The target is the regulatory protein RecX from Micrococcales.

Target sequence: MSPGQARARRGKTFGARGADHPSGDGADDARPDEDPQAENVLAEDPQLQEERAREYLLRSLGAAARTRHQLSQGLARRNVDPELAERLLDRFTEVGLIDDAELARTLVRTRVAERHLSRRALAVELRRKGIADDDARAALERIDDDLQEETARAFVASRIRRASSLDPVTRSRRLVGALARKGYSAEVATRVVREALAADAAARDEDDFRS

Starting binder sequence: MTRRERLEAIYRAFRRQLGELEEELSDEGIERLRRNGYTSDDIEELHAKRKRVKRLIRILEEELA

Structure prediction before any mutation:
Amino acid sequence: MSPGQARARRGKTFGARGADHPSGDGADDARPDEDPQAENVLAEDPQLQEERAREYLLRSLGAAARTRHQLSQGLARRNVDPELAERLLDRFTEVGLIDDAELARTLVRTRVAERHLSRRALAVELRRKGIADDDARAALERIDDDLQEETARAFVASRIRRASSLDPVTRSRRLVGALARKGYSAEVATRVVREALAADAAARDEDDFRS
Amino acid sequence: MTRRERLEAIYRAFRRQLGELEEELSDEGIERLRRNGYTSDDIEELHAKRKRVKRLIRILEEELA
Repeated sequence: MSPGQARARRGKTFGARGADHPSGDGADDARPDEDPQAENVLAEDPQLQEERAREYLLRSLGAAARTRHQLSQGLARRNVDPELAERLLDRFTEVGLIDDAELARTLVRTRVAERHLSRRALAVELRRKGIADDDARAALERIDDDLQEETARAFVASRIRRASSLDPVTRSRRLVGALARKGYSAEVATRVVREALAADAAARDEDDFRS
Repeated sequence: MTRRERLEAIYRAFRRQLGELEEELSDEGIERLRRNGYTSDDIEELHAKRKRVKRLIRILEEELA
């Protein structure tokens, strides 16, 4: 139990002990209990290659949700015949073990909630993971302008007290820059910061009347 | 190890993983996670993992049948 370690728990809680341990980010290609030398020898027998490739996919998906692209790269690194790899990936997609559309939706939700990323930054991340444009577009549809601004406002609210000792111009510049690094447009960033600083100033003026 | 023995080992690992997830996602488990700072999104990731592991188990049961 680690209350101060909430960020470190990204990889697991107790659920990781009995299986291939996910490291807590979806980018890892953790090879399960396979011997790399055994994989190379088996590449000569097509039936054994298929069995080992299927076992790799099962173990990899047990460790973490994976995009089709990530799994394709893993099979290529294991010298799996490209036609065999495509057939296996098609089969795993057909039975629902590979579902890039579902994974894209999950990534969008968690990145907005945990990291306050903009729609633009999320589109870049989805492309980097190899998610097809149609799946990425569908996942991003849930982020309308209202949610974008709400997410930006939440980020600023979480940061505004850290800058309270700075002059107003420096506070504004830092907060706008932080939103820009999350992928928000200059228009949205400037508006959200201006509104937040005005509300903060009004609240501080009320407190000072009691002094 | 035979193909069947390898698949049975994978199956047992997924069964253990599912058991741990079911405990974490019980009413008592969720309360404990929230006390330790887990967000609703963190808990939804555990639900998604349980769904994926259940599907893996079903596929292995069909192959081992």

All structures and binding outcomes here are computer predictions, not measurements.

## Mutant 1

E24Q+D41N+R55L is computed to be favorable and becomes the running best. On binder helix 3, D41 only grazes target R109, whereas N41 hydrogen-bonds to it and rests against target T110. Binder L55 gives up the arginine's hydrogen bond to the target G96 backbone but still covers G96 and L97, a patch that plausibly suits a nonpolar side chain. Position 24 makes no lasting contact either way, and the edits' contributions cannot be separated.

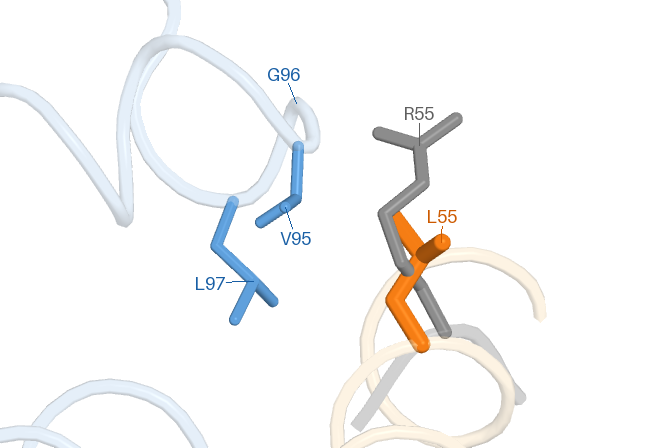
R55L beside target V95, G96 and L97, with the old side chain gray, the new one orange and target residues blue. Throughout, dashed lines are the polar contacts of just the one model drawn; the text follows the consensus of the predictions, so the two can differ.

## Mutant 2

Relative to the running best, R6Y+I10D+L56M is computed to be strongly unfavorable. On binder helix 1, Y6 loses the salt bridge to target E55, and D10 replaces packing against target R59 with a carboxylate near E55. Exchanging attraction for repulsion probably hurts. Binder M56 keeps the leucine's contacts with target L58, L61 and L97 and adds G62, while the binder moves somewhat.

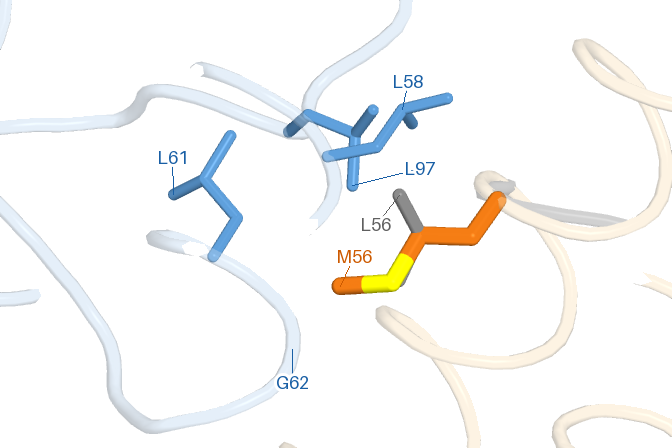
L56M near target L58, L61, G62 and L97, with the old binder overlaid on the new pose.

## Mutant 3

F14H+L56M is computed to be highly unfavorable. Binder H14 lies against target G62 as the phenylalanine does, and M56 again reaches G62 while retaining the target leucines. These contacts do not explain the loss, although a more polar ring or a more flexible side chain could fit this nonpolar surface less well.

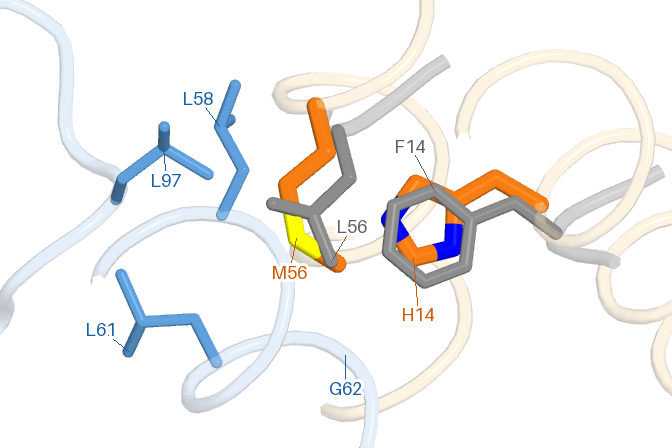
F14H and L56M with target L58, L61, G62 and L97.

## Mutant 4

A large unfavorable change is computed for R52Y+L55I. Binder Y52 preserves the hydrogen bond to the target L61 backbone but leaves A64 and A65 for L97. Binder I55 trades target G96 for V95. The binder repositions, and its N41 loses the hydrogen bond to target R109. New salt bridges elsewhere apparently fail to compensate.

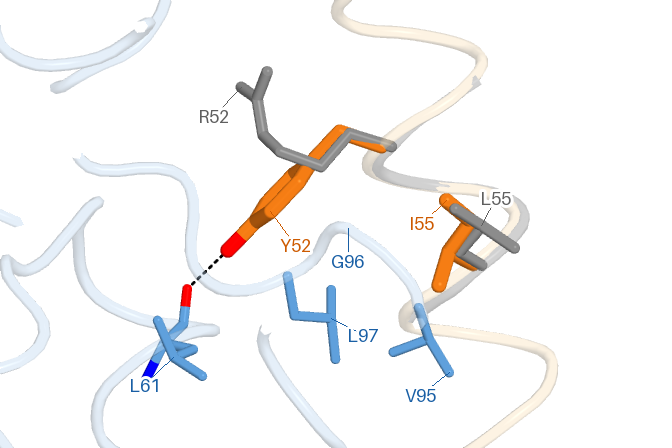
R52Y and L55I near target L61, V95, G96 and L97, with the old binder overlaid on the new pose.

## Mutant 5

R3Q+E44I+L56E is also computed to be strongly unfavorable. Binder Q3 loses the salt bridge to target E51, and E56 has no lasting contact where leucine meets target L58, L61 and L97. The binder docks differently, with I44 against target R54 and F92, away from R109. The cost of burying a carboxylate among leucines may drive this rearrangement.

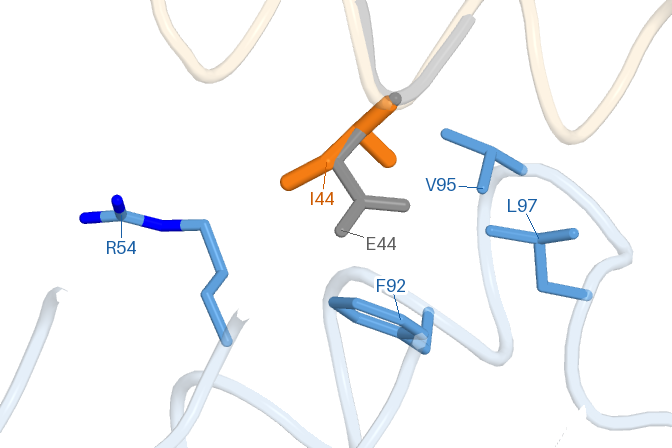
E44I with target R54, F92, V95 and L97, with the old binder overlaid on the new pose.

## Mutant 6

For N41L+L56M+L60I, the computed effect is very unfavorable. Binder L41 cannot hydrogen-bond through its side chain and only brushes target R109, although binder E44 gains a salt bridge there. Binder I60 retains target L58, and M56 makes the same contacts as before. Methionine at 56 recurs in large losses, making it suspect, but it is not tested alone.

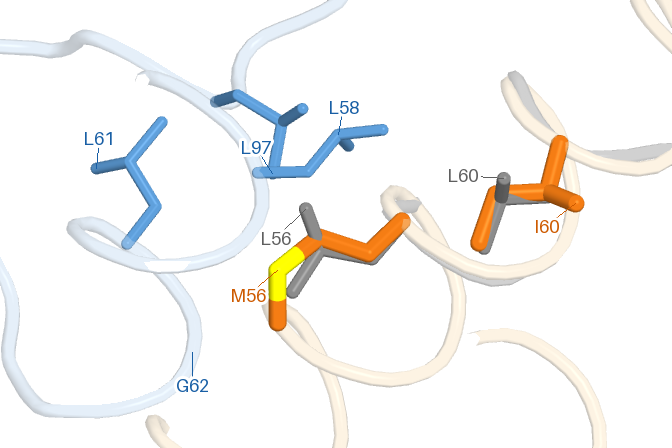
L56M and L60I beside target L58, L61, G62 and L97, with the old binder overlaid on the new pose.

## Mutant 7

T39K+N41K is computed to be unfavorable by a wide margin. Binder loop position 39 has no lasting target contact with either residue. Binder K41 loses the hydrogen bond to target R109 and the contact with T110, and the binder moves. Its E44 again pairs with R109 without rescuing the design, suggesting that the asparagine's hydrogen bond matters.

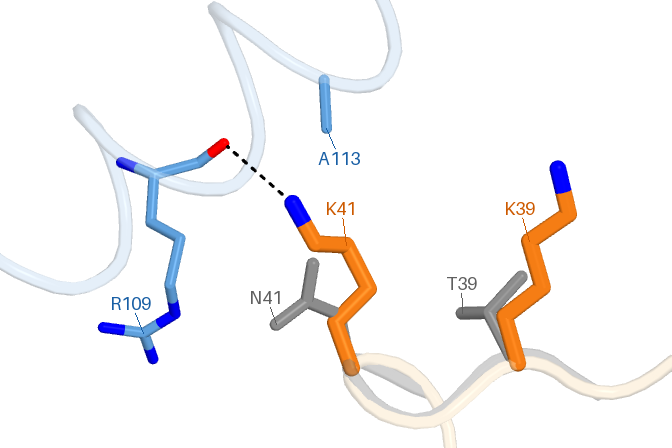
N41K and T39K with target R109 and A113, with the old binder overlaid on the new pose.

## Mutant 8

Q17M+R52Y is computed to be severely unfavorable. No reliable binding arrangement emerges, so new contacts cannot be assigned. In the running best, binder Q17 only skims target G62, whereas binder R52 bonds to the target L61 backbone and lies along A64 and A65. Losing that long, flexible arginine is the likelier cause, consistent with mutant 4.

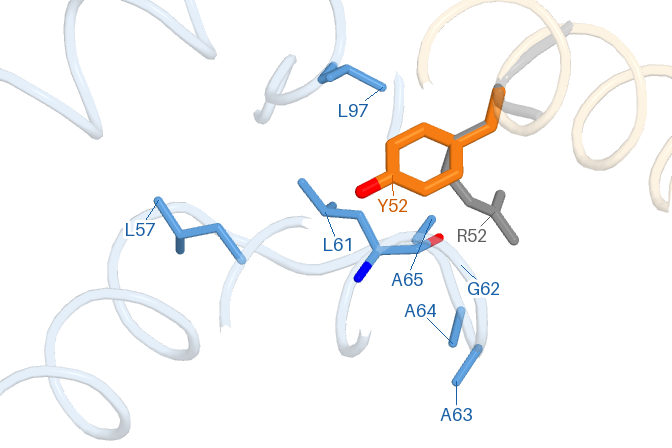
R52Y near target L61, A64 and A65, with the mutant overlaid on the earlier design's pose.

## Mutant 9

R3L+E63K is computed to be unfavorable. Binder L3 still touches target E51 but cannot form a salt bridge. On helix 3, binder K63 pairs with E51 instead, at the cost of replacing the glutamate's salt bridge to target R54 with a nearby positive charge. This reversal may account for the loss and the altered placement.

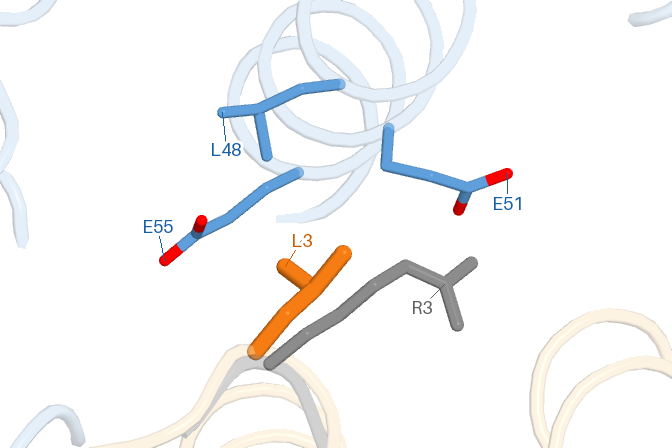
R3L beside target L48, E51 and E55, with the old binder overlaid on the new pose.

## Mutant 10

The computed outcome of L56R+E63D is strongly unfavorable, and the binder's placement becomes uncertain. Arginine puts a charge at the binder position that faces target L58, L61 and L97, while the shorter D63 may struggle to reach target R54. Either edit could contribute.

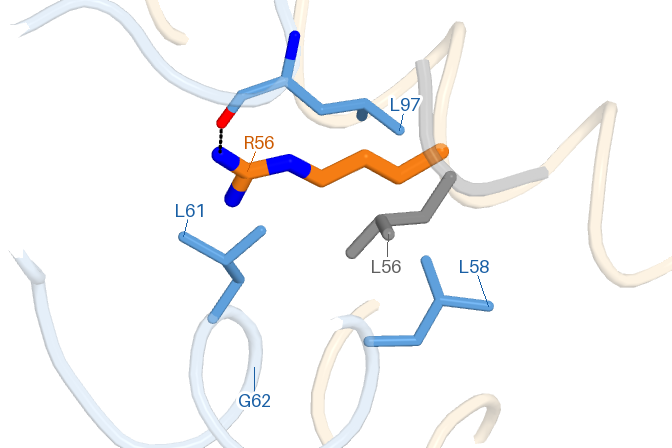
L56R with target L58, L61, G62 and L97.

## Mutant 11

R52H+L56V is computed to be highly unfavorable, again without a dependable bound structure. Both edits shorten side chains on binder helix 3. Histidine may not span the target L61 backbone, A64 and A65 as arginine does, and valine may underfill the space between the target leucines.

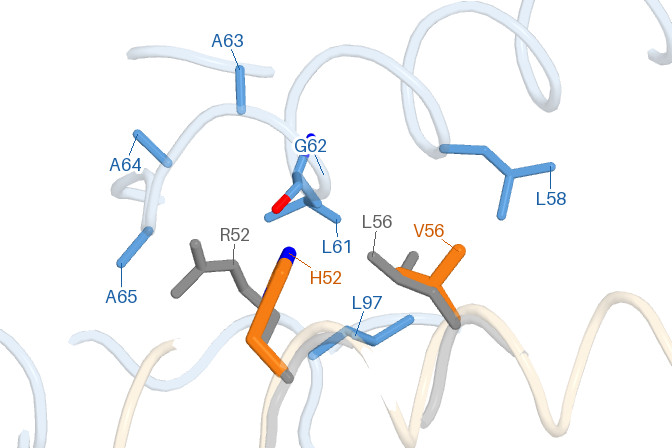
R52H and L56V near target L58, L61, A64, A65 and L97, with the mutant overlaid on the earlier design's pose.

## Mutant 12

R3Y+L7E is computed to be favorable and replaces mutant 1 as the running best. Binder Y3 stays against target E51 without the arginine's salt bridge. Binder E7 exchanges the leucine's contact with target E55 for a salt bridge to R54, a plausible gain on this charged helix. Binder E44 and K51 also pair with target R109 and E102, respectively, although binder E45 now sits near the like-charged target E114. Neither edit can be credited alone.

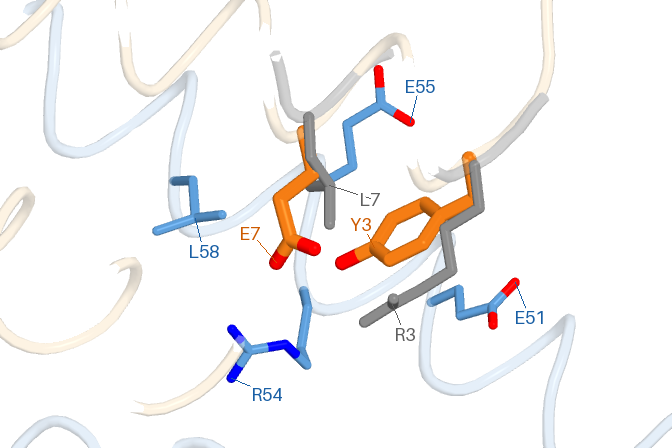
R3Y and L7E with target E51, R54, E55 and L58.

## Mutant 13

Against the new running best, R6I+E7Q is computed to be strongly unfavorable. Binder I6 touches target E55 but loses the salt bridge, and Q7 no longer engages target R54. Glutamine is about the size of glutamate, so the loss suggests that charge pairing matters here, at one or both positions.

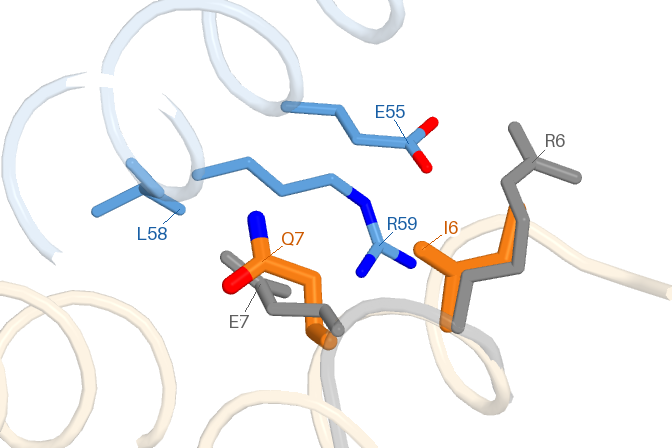
R6I and E7Q near target E55, L58 and R59, with the old binder overlaid on the new pose.

## Mutant 14

I10L+E44P+I59V is computed to be roughly neutral, and the running best is retained. Binder L10 keeps target R59 and trades E55 for L58. Binder P44 loses the salt bridge to target R109, and V59 only brushes the nonpolar patch where isoleucine meets target F92 and L97. Those contacts may be dispensable, or offset by new packing, including binder R6 against target E55 and N41 against T110.

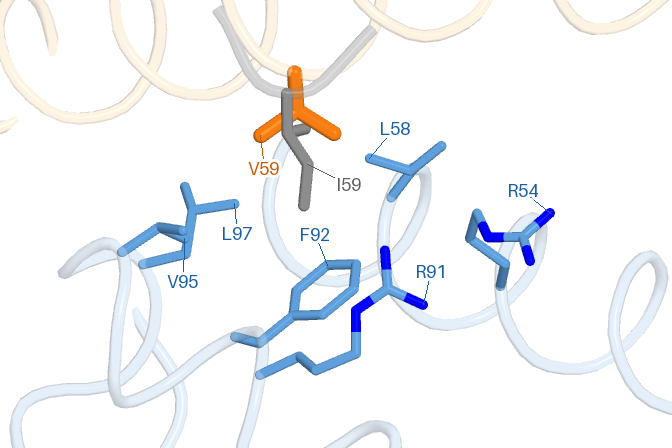
I59V among target L58, F92, V95 and L97.

## Mutant 15

Y3K+N41W+E45Y is computed to be unfavorable. Binder K3 touches target E51 but brings positive charge near R54. Binder W41 lies against target R109 and A113 without the asparagine's hydrogen bond. Binder Y45 removes a repulsion with target E114 and hydrogen-bonds to D20 and H21, but the binder moves and its I59 leaves target F92. The added contacts apparently do not offset the losses.

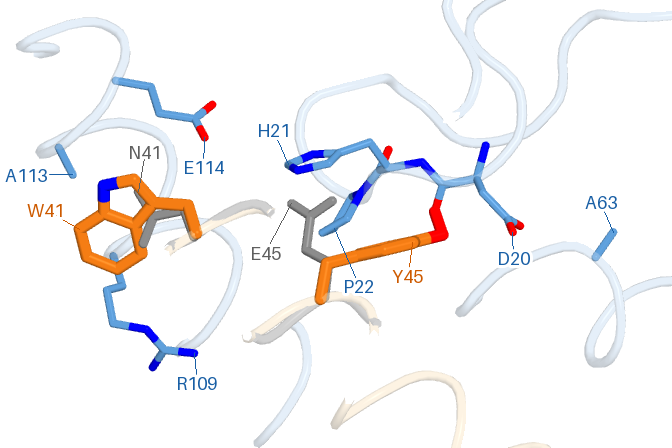
E45Y and N41W with target D20, H21, R109, A113 and E114, with the old binder overlaid on the new pose.

## Final design

Mutant 12 is the best overall, carrying R3Y+L7E+E24Q+D41N+R55L. Its predicted binding is far better than that of the starting binder, and its interface is modelled with confidence.

Final binder sequence: MTYREREEAIYRAFRRQLGELEEQLSDEGIERLRRNGYTSNDIEELHAKRKRVKLLIRILEEELA

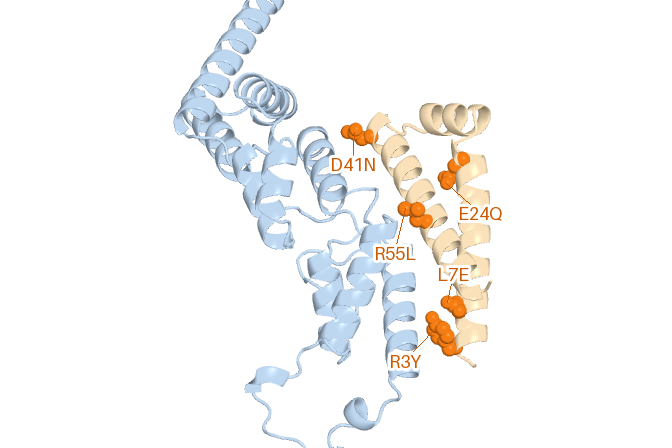
The final complex, with the target pale blue, the binder pale orange and side chains that differ from the start as orange spheres.

## What the target favors

The predictions favor a nonpolar center bordered by matched polar contacts, though every mutant combines edits, so individual preferences are inferences. On binder helix 3, L56 meets target L58, L61 and L97, supported by binder L55, I59 and L60. Every mutant replacing L56, whether with methionine, valine or a charged residue, is computed to be strongly unfavorable. The same holds for tyrosine or histidine in place of binder R52, which bonds to the target L61 backbone. Binder F14 appears worth keeping against target G62.

Around this center, the predictions favor binder R6 opposite target E55, glutamates at binder 7 and 63 opposite target R54, and binder N41 as a hydrogen-bond partner for target R109. Binder position 3 need not be charged, and there appears to be room for conservative nonpolar changes at 10 and 59 and for loss of the salt bridge at 44. The predictions argue against charge in the leucine patch, positive charge near target R54, aspartate at binder 10 beside target E55, and larger side chains that sacrifice the hydrogen bond at binder 41.